# Nanobody swaps against a Leeuwenhoekiella receiver domain protein

The target is a response regulator receiver domain-containing protein from Leeuwenhoekiella.

Target sequence: MAEDYILSIEDNNTDIALMNRIFQKNIPHYGIKHISDGQEAVAFLESEAFRLQQPKLVLLDIKVPRLNGLQILKKFRKIEAYLGIPVVMMSSSDRKDEIIKAYKLGANSFIEKPRNYPELSKALPALINYWIVYNK

Starting nanobody, numbered sequentially along the chain: QVQLVESGGALVQPGGSLRLSCAASGFTLRYVQMRWYRQAPGKEREWVAGMIIEHGLTSYEDSVKGRFTISRDDARNTVYLQMNSLKPEDTAVYYCNVYLGRQYWGQGTQVTVSS

A model of the two together, with the target as the first chain:
């Protein structure tokens, strides 16, 4: 009944628009829901709506207003019922300390956002499919 | 089905070297973090080293830094632990580990360091 979906926590309108096109063209079996604010993201992750219809995967940008992505990840990973939901961190940089910290906080993977649409349109479907296939 | 199979454990003298292998099947080494743990007799299992596969980023427990090196072979879907300058306190069963929605462990491989 309910459509399977990916949760995207990202405030950059250009990236949101690109993700929407990629999902429409390259990932048609999953909807995508965007939240553009860190406090709104945490409120949603703690909501009844989330409990009743969980995403297949969470795409979580590090740079998000009010609560950044690492803070959101830390809060989310304290909710034992949702430990099985894969979380993929996204960042425009690949700083080693951020990558190491993300994994320590419970990220399943960390991807540097590609600079262009062809790279994103290849990387995003491959990464999503990997975690949906292998995350048991 | 996800499987991890360790090999390469042996009896060696202090100061010697060993390379352990962890052959993975049922998933591709790509976006995961692969970890090595060890368990000495009568002690709890402890983390030794880890590798974030896609980024090639490695981390090590303080007592093994500079002596152990984790690496991978993508063609063989295998992770390695090169252990140099081995000490008696490195004696343990070594386990490979991955998290894919739950923890998966190999059977372990025995490393014994004694004169």
């Amino acid at each position: 009944m309910a459509e399977d979906y990916i949760l995207s926590i990202e405030d950059n309108n250009t990236d949101i628009a690109l993700m929407n096109r990629i999902f429409q063209k390259n990932i048609p079996h999953y909807g995508i829901k965007h939240i553009s604010d860190g406090q709104e993201a945490v409120a949603f992750l703690e909501s009844e709506a989330f409990r009743l219809q969980q995403p297949k995967l969470v795409l979580l940008d590090i740079k998000v207003p009010r609560l950044n992505g690492l803070q959101i990840l830390k809060k989310f990973r304290k909710i034992e019922a949702y430990l099985g939901i894969p979380v993929v961190m996204m960042s425009s940089s690949d700083r080693k300390d951020e990558i190491i910290k993300a994994y320590k906080l419970g990220a399943n993977s960390f991807i540097e956002k590609p600079r262009n649409y062809p790279e994103l349109s290849k990387a995003l479907p491959a990464l999503i499919n990997y975690w949906i296939v292998y995350n048991k | 089905q996800v499987q991890l199979v360790e090999s390469g454990g042996a009896l060696v003298q202090p100061g010697g070297s060993l390379r352990l292998s962890c052959a993975a099947s049922g998933f591709t080494l790509r976006y995961v973090q692969m970890r090595w743990y060890r368990q000495a007799p009568g002690k709890e299992r402890e983390w030794v080293a880890g590798m974030i596969i896609e980024h090639g980023l490695t981390s090590y427990e303080d007592s093994v830094k500079g002596r152990f090196t984790i690496s991978r072979d993508d063609a063989r879907n295998t992770v390695y632990l090169q252990m140099n300058s081995l000490k008696p306190e490195d004696t343990a069963v070594y386990y490979c580990n991955v998290y894919l929605g739950r923890q998966y462990w190999g059977q372990g491989t025995q490393v014994t360091v004694s004169s």

All structures and outcomes here are computed predictions, and none has been confirmed by experiment.

## Round 1: What do Tyr31→Met and Leu57→Val do?

Prediction: The modelled interface deteriorates sharply. In the starting design, our first incumbent, CDR1's Tyr31 rests against target Leu127, Tyr130 and Trp131, while CDR2's Leu57 meets target Lys96 and Ile99. Smaller side chains may cover these surfaces less well, but the variant cannot be placed reliably.

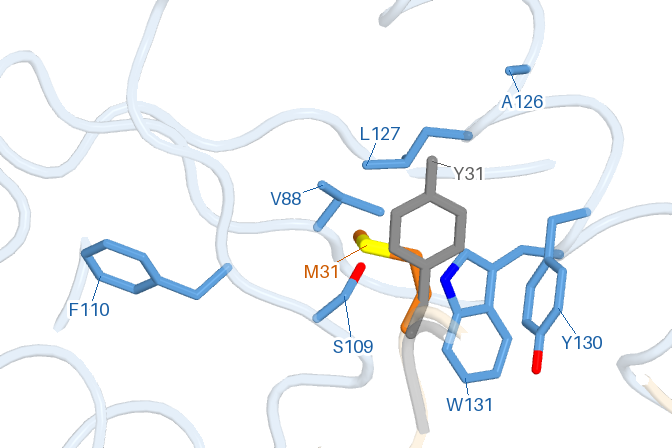
Tyr31→Met overlaid on the incumbent near target Leu127, Tyr130 and Trp131, with the old side chain gray, the new orange and target residues blue. Here and below, any dashes link polar atoms that lie close in one sampled model; only those that persist from model to model count as bonds in the text.

## Round 2: How do Leu57→Glu and Leu100→Ile fare?

Prediction: The calculation strongly disfavors them. Glutamate puts a charge where leucine touched hydrophobic target Ile99, and isoleucine reshapes a CDR3 side chain that lay against target Trp131 and Tyr134. Either could be costly; the new contacts are uncertain.

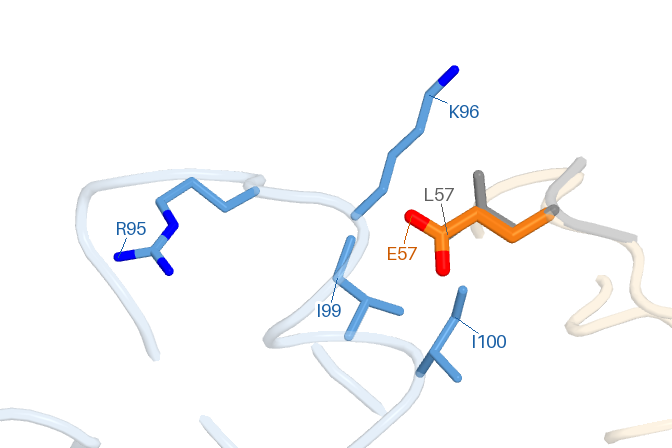
Leu57→Glu overlaid on the incumbent near target Lys96 and Ile99.

## Round 3: What follows from Phe27→Ile and Ile52→Leu?

Prediction: This variant is predicted to bind far worse. Binder Phe27 originally leans on target Tyr134, and binder Ile52 on target Tyr103. Both replacements remain hydrophobic, so shape may matter, though no dependable pose shows how.

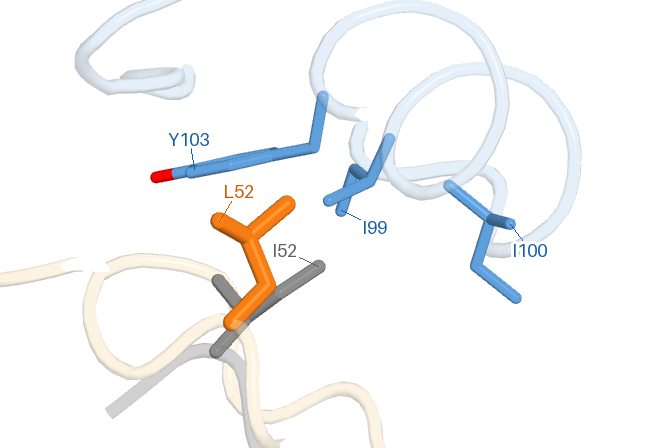
Ile52→Leu overlaid on the incumbent near target Ile99, Ile100 and Tyr103.

## Round 4: What about Val32→Lys and His55→Ile?

Prediction: They are predicted to impair binding severely, leaving the pose unresolved. Lysine brings charge where valine met target Tyr130 and Trp131. Isoleucine's side chain cannot reproduce histidine's hydrogen bond to the backbone of target Phe110. Both are plausible penalties.

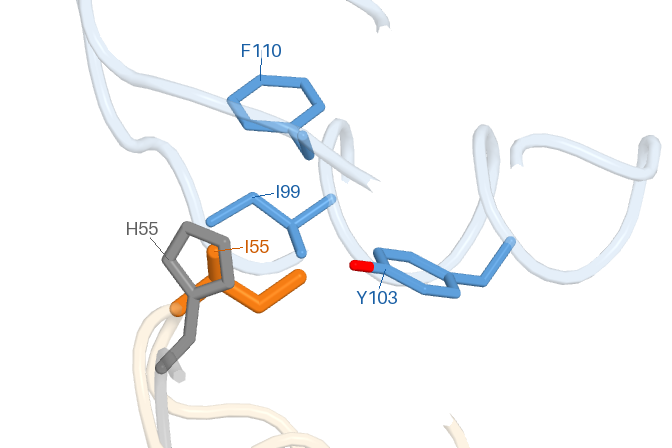
His55→Ile overlaid on the incumbent near target Ile99 and Phe110.

## Round 5: How do Thr28→Trp and Val32→Thr compare?

Prediction: The pair is heavily disfavored by the calculation. Binder Thr28 hydrogen-bonds through its backbone to target Tyr130, an arrangement bulky tryptophan might disturb. Threonine at 32 adds polarity beside the target's aromatic rings. Without a trustworthy pose, both explanations are tentative.

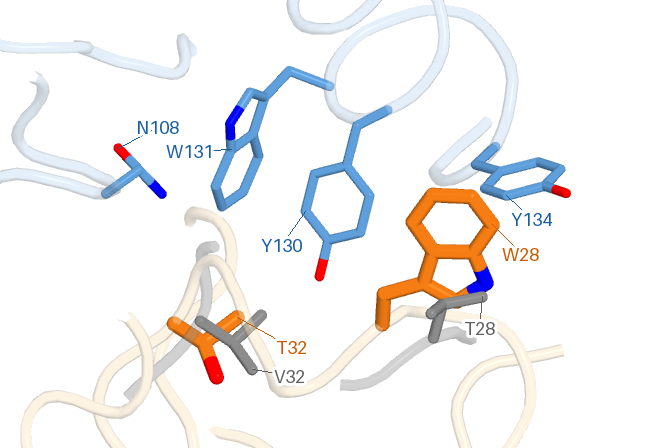
Thr28→Trp and Val32→Thr with target Tyr130, Trp131 and Tyr134.

## Round 6: What do Gly26→Leu and Leu100→Ile change?

Prediction: The modelled interface deteriorates. Binder Gly26 only grazes target Tyr134, but leucine could restrict the loop. Isoleucine at 100 branches nearer the backbone and may fit target Trp131 differently. The variant's placement is unclear.

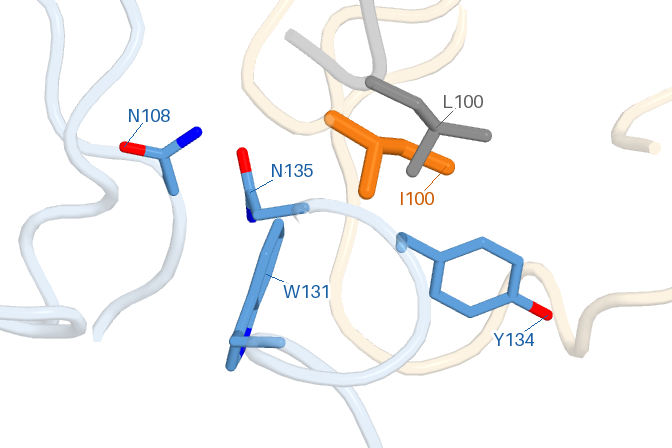
Leu100→Ile with target Asn108, Trp131 and Tyr134.

## Round 7: What happens with Phe27→Leu and Val32→Ala?

Prediction: Much worse binding is predicted. Both swaps trim side chains that touched the target's aromatic patch of Tyr130, Trp131 and Tyr134. Lost packing is a reasonable guess, although no reliable complex emerges.

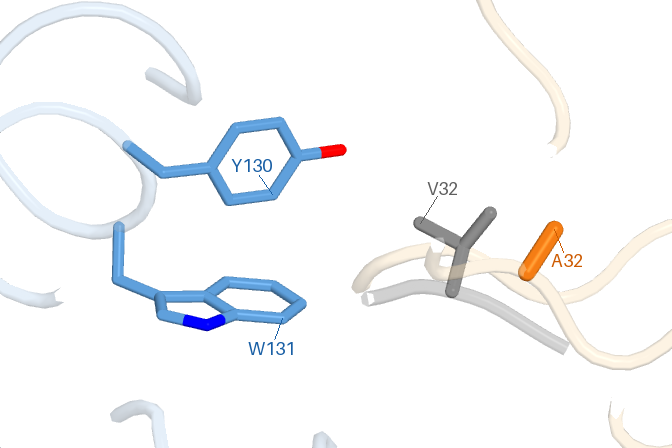
Val32→Ala with target Tyr130 and Trp131.

## Round 8: How do Phe27→Tyr and Gly101→Ile fare?

Prediction: The calculation disfavors them. Tyrosine adds a hydroxyl to the ring beside target Tyr134, and isoleucine replaces a glycine whose backbone hydrogen-bonds to target Asn135. The new geometry is too uncertain to explain the result.

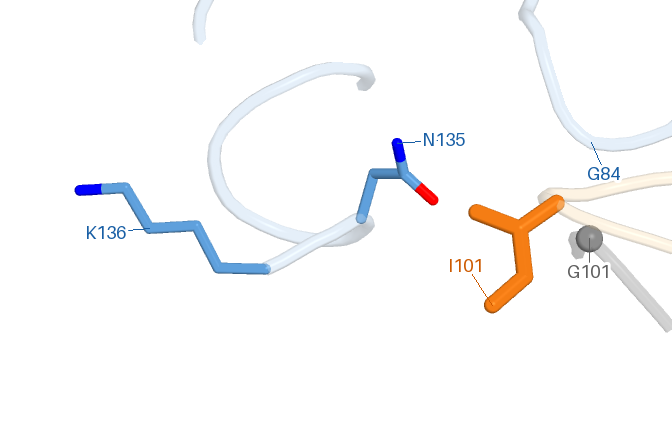
Gly101→Ile with target Gly84, Asn135 and Lys136.

## Round 9: What comes of Glu54→Ser and Tyr99→Phe?

Prediction: These swaps are predicted to impair binding. Binder Glu54 only brushes target Phe110, while binder Tyr99 hydrogen-bonds to the backbone of target Leu83. Phenylalanine lacks the necessary hydroxyl, but with two swaps and no settled pose, the cause stays open.

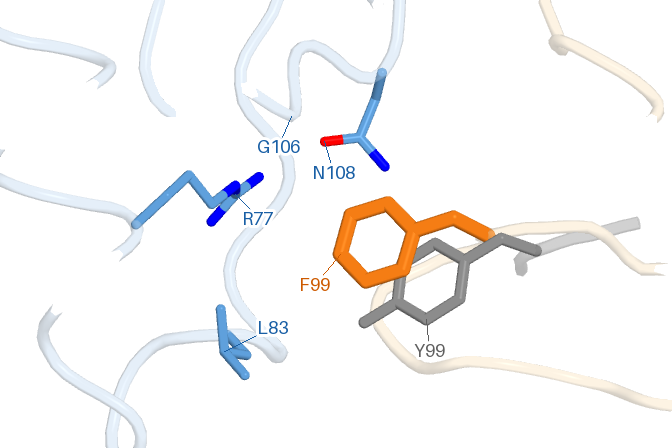
Tyr99→Phe with target Arg77, Leu83 and Gly106.

## Round 10: What about Tyr31→His and Tyr99→Phe?

Prediction: The modelled interface deteriorates greatly, and the pose is doubtful. Position 99 again loses its hydroxyl, while histidine offers target Leu127, Tyr130 and Trp131 a smaller, more polar ring that probably suits them poorly.

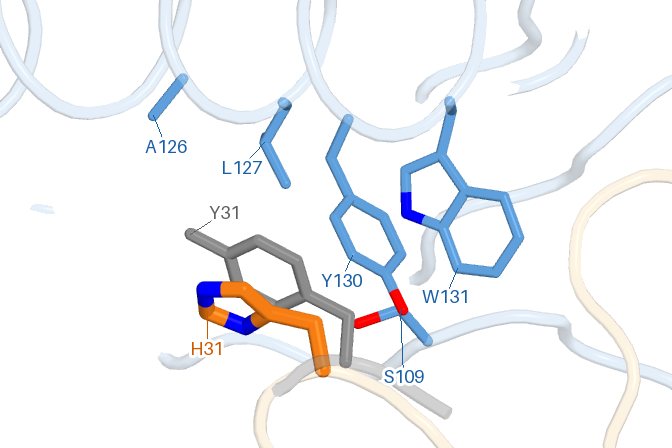
Tyr31→His with target Leu127, Tyr130 and Trp131.

## Round 11: What do Phe27→Arg and Tyr31→Val do?

Prediction: The design is predicted to bind far worse. Two binder rings facing the target's aromatic patch give way to a charged chain and a short one. This likely sacrifices hydrophobic packing, though the new contacts cannot be established.

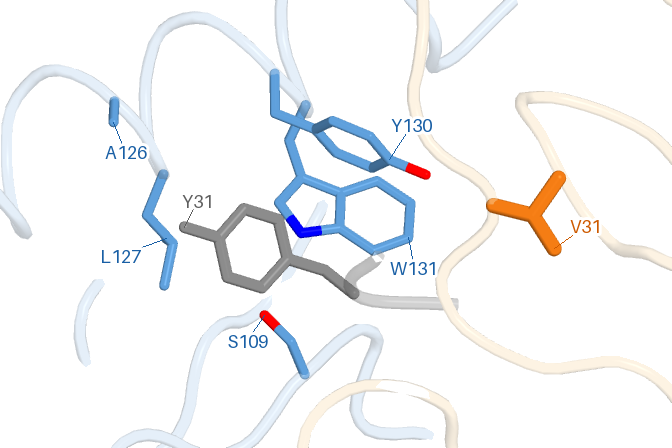
Tyr31→Val overlaid on the incumbent near target Leu127, Tyr130 and Trp131.

## Round 12: How do Tyr31→Ile and His55→Arg compare?

Prediction: They are strongly disfavored by the calculation, so the starting design remains the incumbent. Isoleucine is hydrophobic but lacks tyrosine's reach, and arginine may be too long to mimic histidine at target Phe110. No firm pose settles the matter.

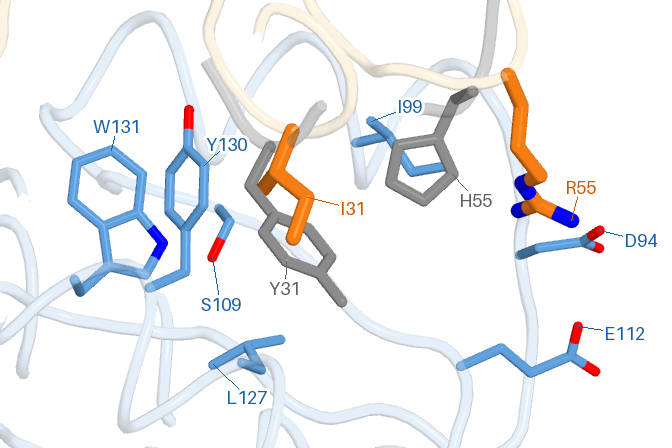
Tyr31→Ile and His55→Arg overlaid on the incumbent near target Ile99, Leu127 and Trp131.

## Round 13: What follows from Glu54→Leu and Gly101→Trp?

Prediction: The pair is predicted to improve binding greatly, and the variant becomes the incumbent. Where glycine offered a backbone hydrogen bond to target Asn135, tryptophan spreads across target Pro86, Trp131, Asn135 and Lys136 and hydrogen-bonds to the backbone of Trp131. Binder Leu54, like the glutamate before it, only skims the target.

Nearby, binder Tyr99 gains contact with target Gly106, and binder Leu100's backbone hydrogen-bonds to target Asn108. Binder Phe27 loses its packing on target Tyr134. The contacts point toward the broad indole ring, but neither swap is tested alone.

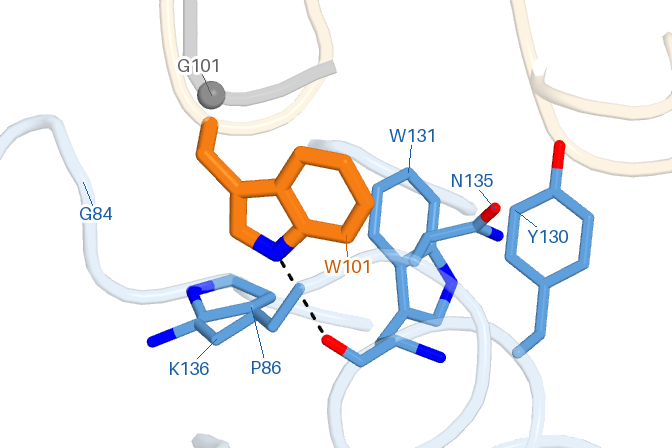
Gly101→Trp with target Pro86, Trp131, Asn135 and Lys136.

## Round 14: What happens with Leu57→Ile and Tyr99→Arg?

Prediction: The modelled interface improves, and both swaps are carried forward. Binder Ile57 keeps leucine's contacts with target Lys96 and Ile99 and adds Ile100. Binder Arg99 still meets target Gly106, but loses tyrosine's hydrogen bonds to target Arg77 and Leu83 and brings a like charge close to Arg77. Extra hydrophobic packing may outweigh this; the contacts show no obvious benefit from arginine.

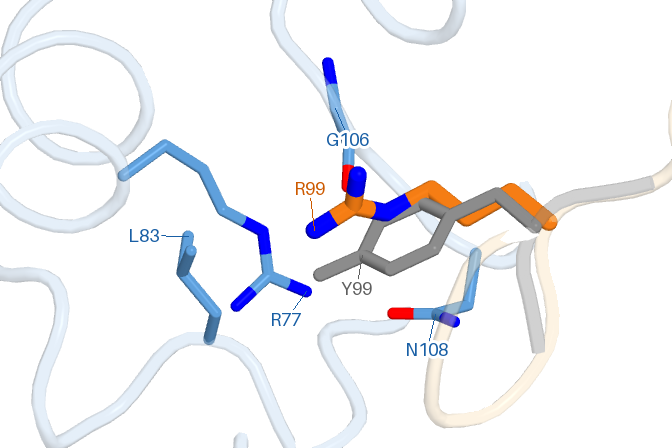
Tyr99→Arg with target Arg77, Leu83 and Gly106.

## Round 15: What do Arg30→Lys and Gln33→Glu do?

Prediction: Predicted binding is essentially unchanged, and the incumbent stays. Binder Arg30 has no consistent contact, and lysine merely grazes target Tyr130. Glutamate lies against target Tyr103 as the similarly shaped glutamine does, which may explain the tie.

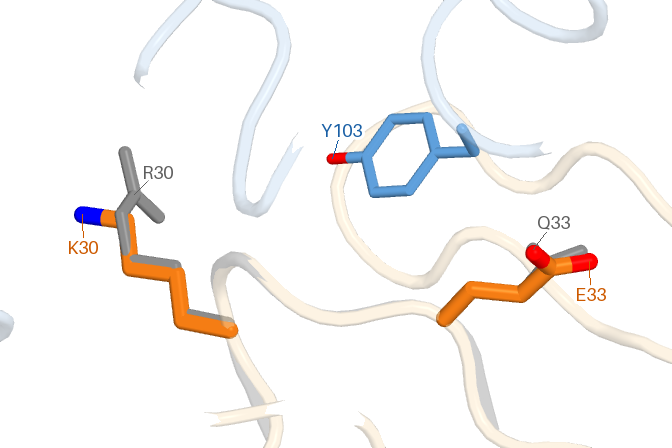
Arg30→Lys and Gln33→Glu with target Tyr103.

## Round 16: How do Val32→Pro and Gln33→Glu fare?

Prediction: The calculation favors this variant, which becomes the incumbent. Valine touched target Trp131, whereas proline sits against target Tyr130. Binder position 33 stays on target Tyr103, and binder Tyr31 loses a backbone hydrogen bond to target Ser109. Since glutamate also appears in the preceding tie, proline is the likelier contributor, perhaps by stiffening CDR1, though it is not isolated.

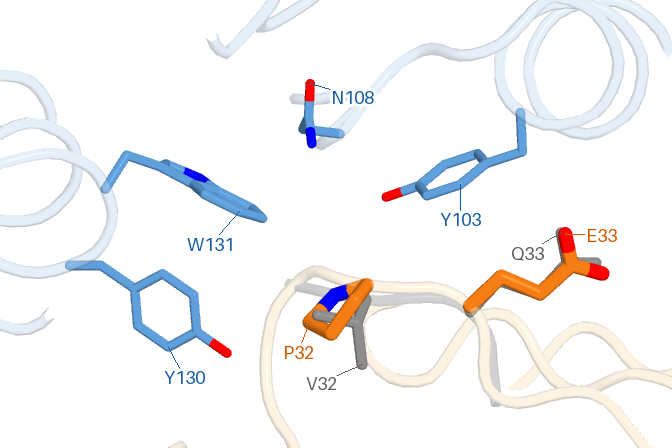
Val32→Pro and Gln33→Glu with target Tyr103, Tyr130 and Trp131.

## Round 17: What comes of Arg30→Lys and Leu100→Ala?

Prediction: The variant is predicted to bind worse and is set aside. Alanine keeps the backbone hydrogen bond to target Asn108 but loses leucine's packing against target Trp131. Binder Trp101 also loses touch with target Gly84. Position 30 remains peripheral, so the shortened side chain at 100 is the likelier cause.

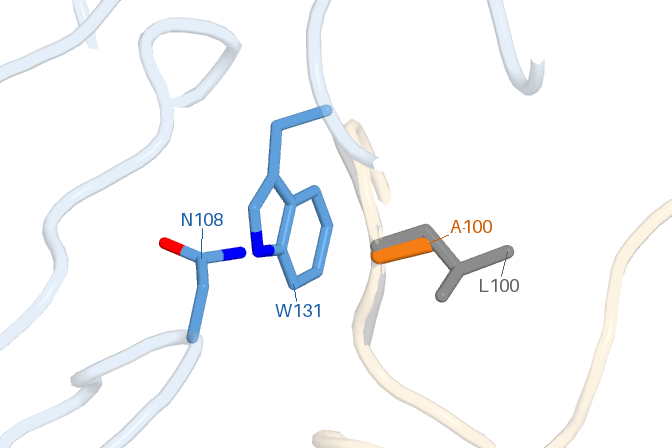
Leu100→Ala with target Asn108 and Trp131.

## Round 18: What about Tyr31→Ile and Glu33→Tyr?

Prediction: The modelled interface deteriorates sharply, and the incumbent stands. Binder Tyr31 nestles among target Ser109, Ile111, Leu127, Tyr130 and Trp131, with a backbone hydrogen bond to target Tyr103; isoleucine only brushes Tyr130. Binder Tyr33 retains contact with target Tyr103.

CDR1 appears to shift, as binder Leu29 and Arg30 engage target Tyr130 in place of binder Thr28 and Pro32. Binder Leu100 also leaves target Trp131. This suggests that tyrosine at 31 anchors the loop.

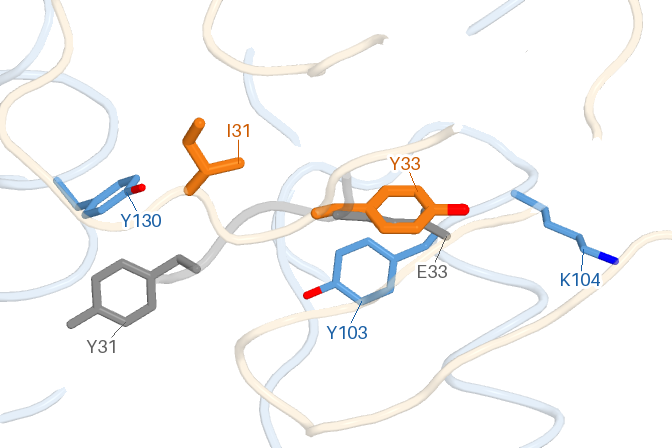
Tyr31→Ile and Glu33→Tyr near target Tyr103, Lys104 and Tyr130, with the incumbent overlaid on the new pose.

## The resulting design

The best design comes from round 16 and is predicted to bind far better than the start. It carries Val32→Pro, Gln33→Glu, Glu54→Leu, Leu57→Ile, Tyr99→Arg and Gly101→Trp.

Final sequence: QVQLVESGGALVQPGGSLRLSCAASGFTLRYPEMRWYRQAPGKEREWVAGMIILHGITSYEDSVKGRFTISRDDARNTVYLQMNSLKPEDTAVYYCNVRLWRQYWGQGTQVTVSS

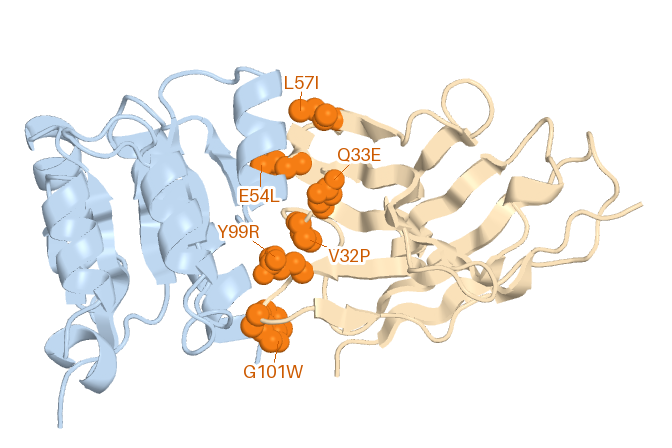
The whole final complex, with the target pale blue, the binder pale orange and side chains that differ from the start as orange spheres.

## What this target wants

Because swaps come in pairs, preferences at single positions are inferences. The predictions most consistently favor tyrosine at binder position 31, reaching among target Leu127, Tyr130 and Trp131, and they favor the design with proline beside it at 32. In CDR3, they favor leucine at 100 against target Trp131 and a broad tryptophan at 101 against target Gly84 and Asn135.

In CDR2, the favored design covers target Ile99 and Ile100 with isoleucines at 52 and 57, and keeps histidine at 55 hydrogen-bonded to the backbone of target Phe110. Binder position 33 accepts glutamine or glutamate against target Tyr103, while arginine at 99 may simply be tolerated.

The predictions argue against replacing binder Tyr31 or His55, shortening or rebranching Leu100, placing lysine, threonine or alanine at 32, or using valine or glutamate at 57. Hydrophobicity alone seems insufficient: each side chain also needs the reach and shape to suit its patch of the target.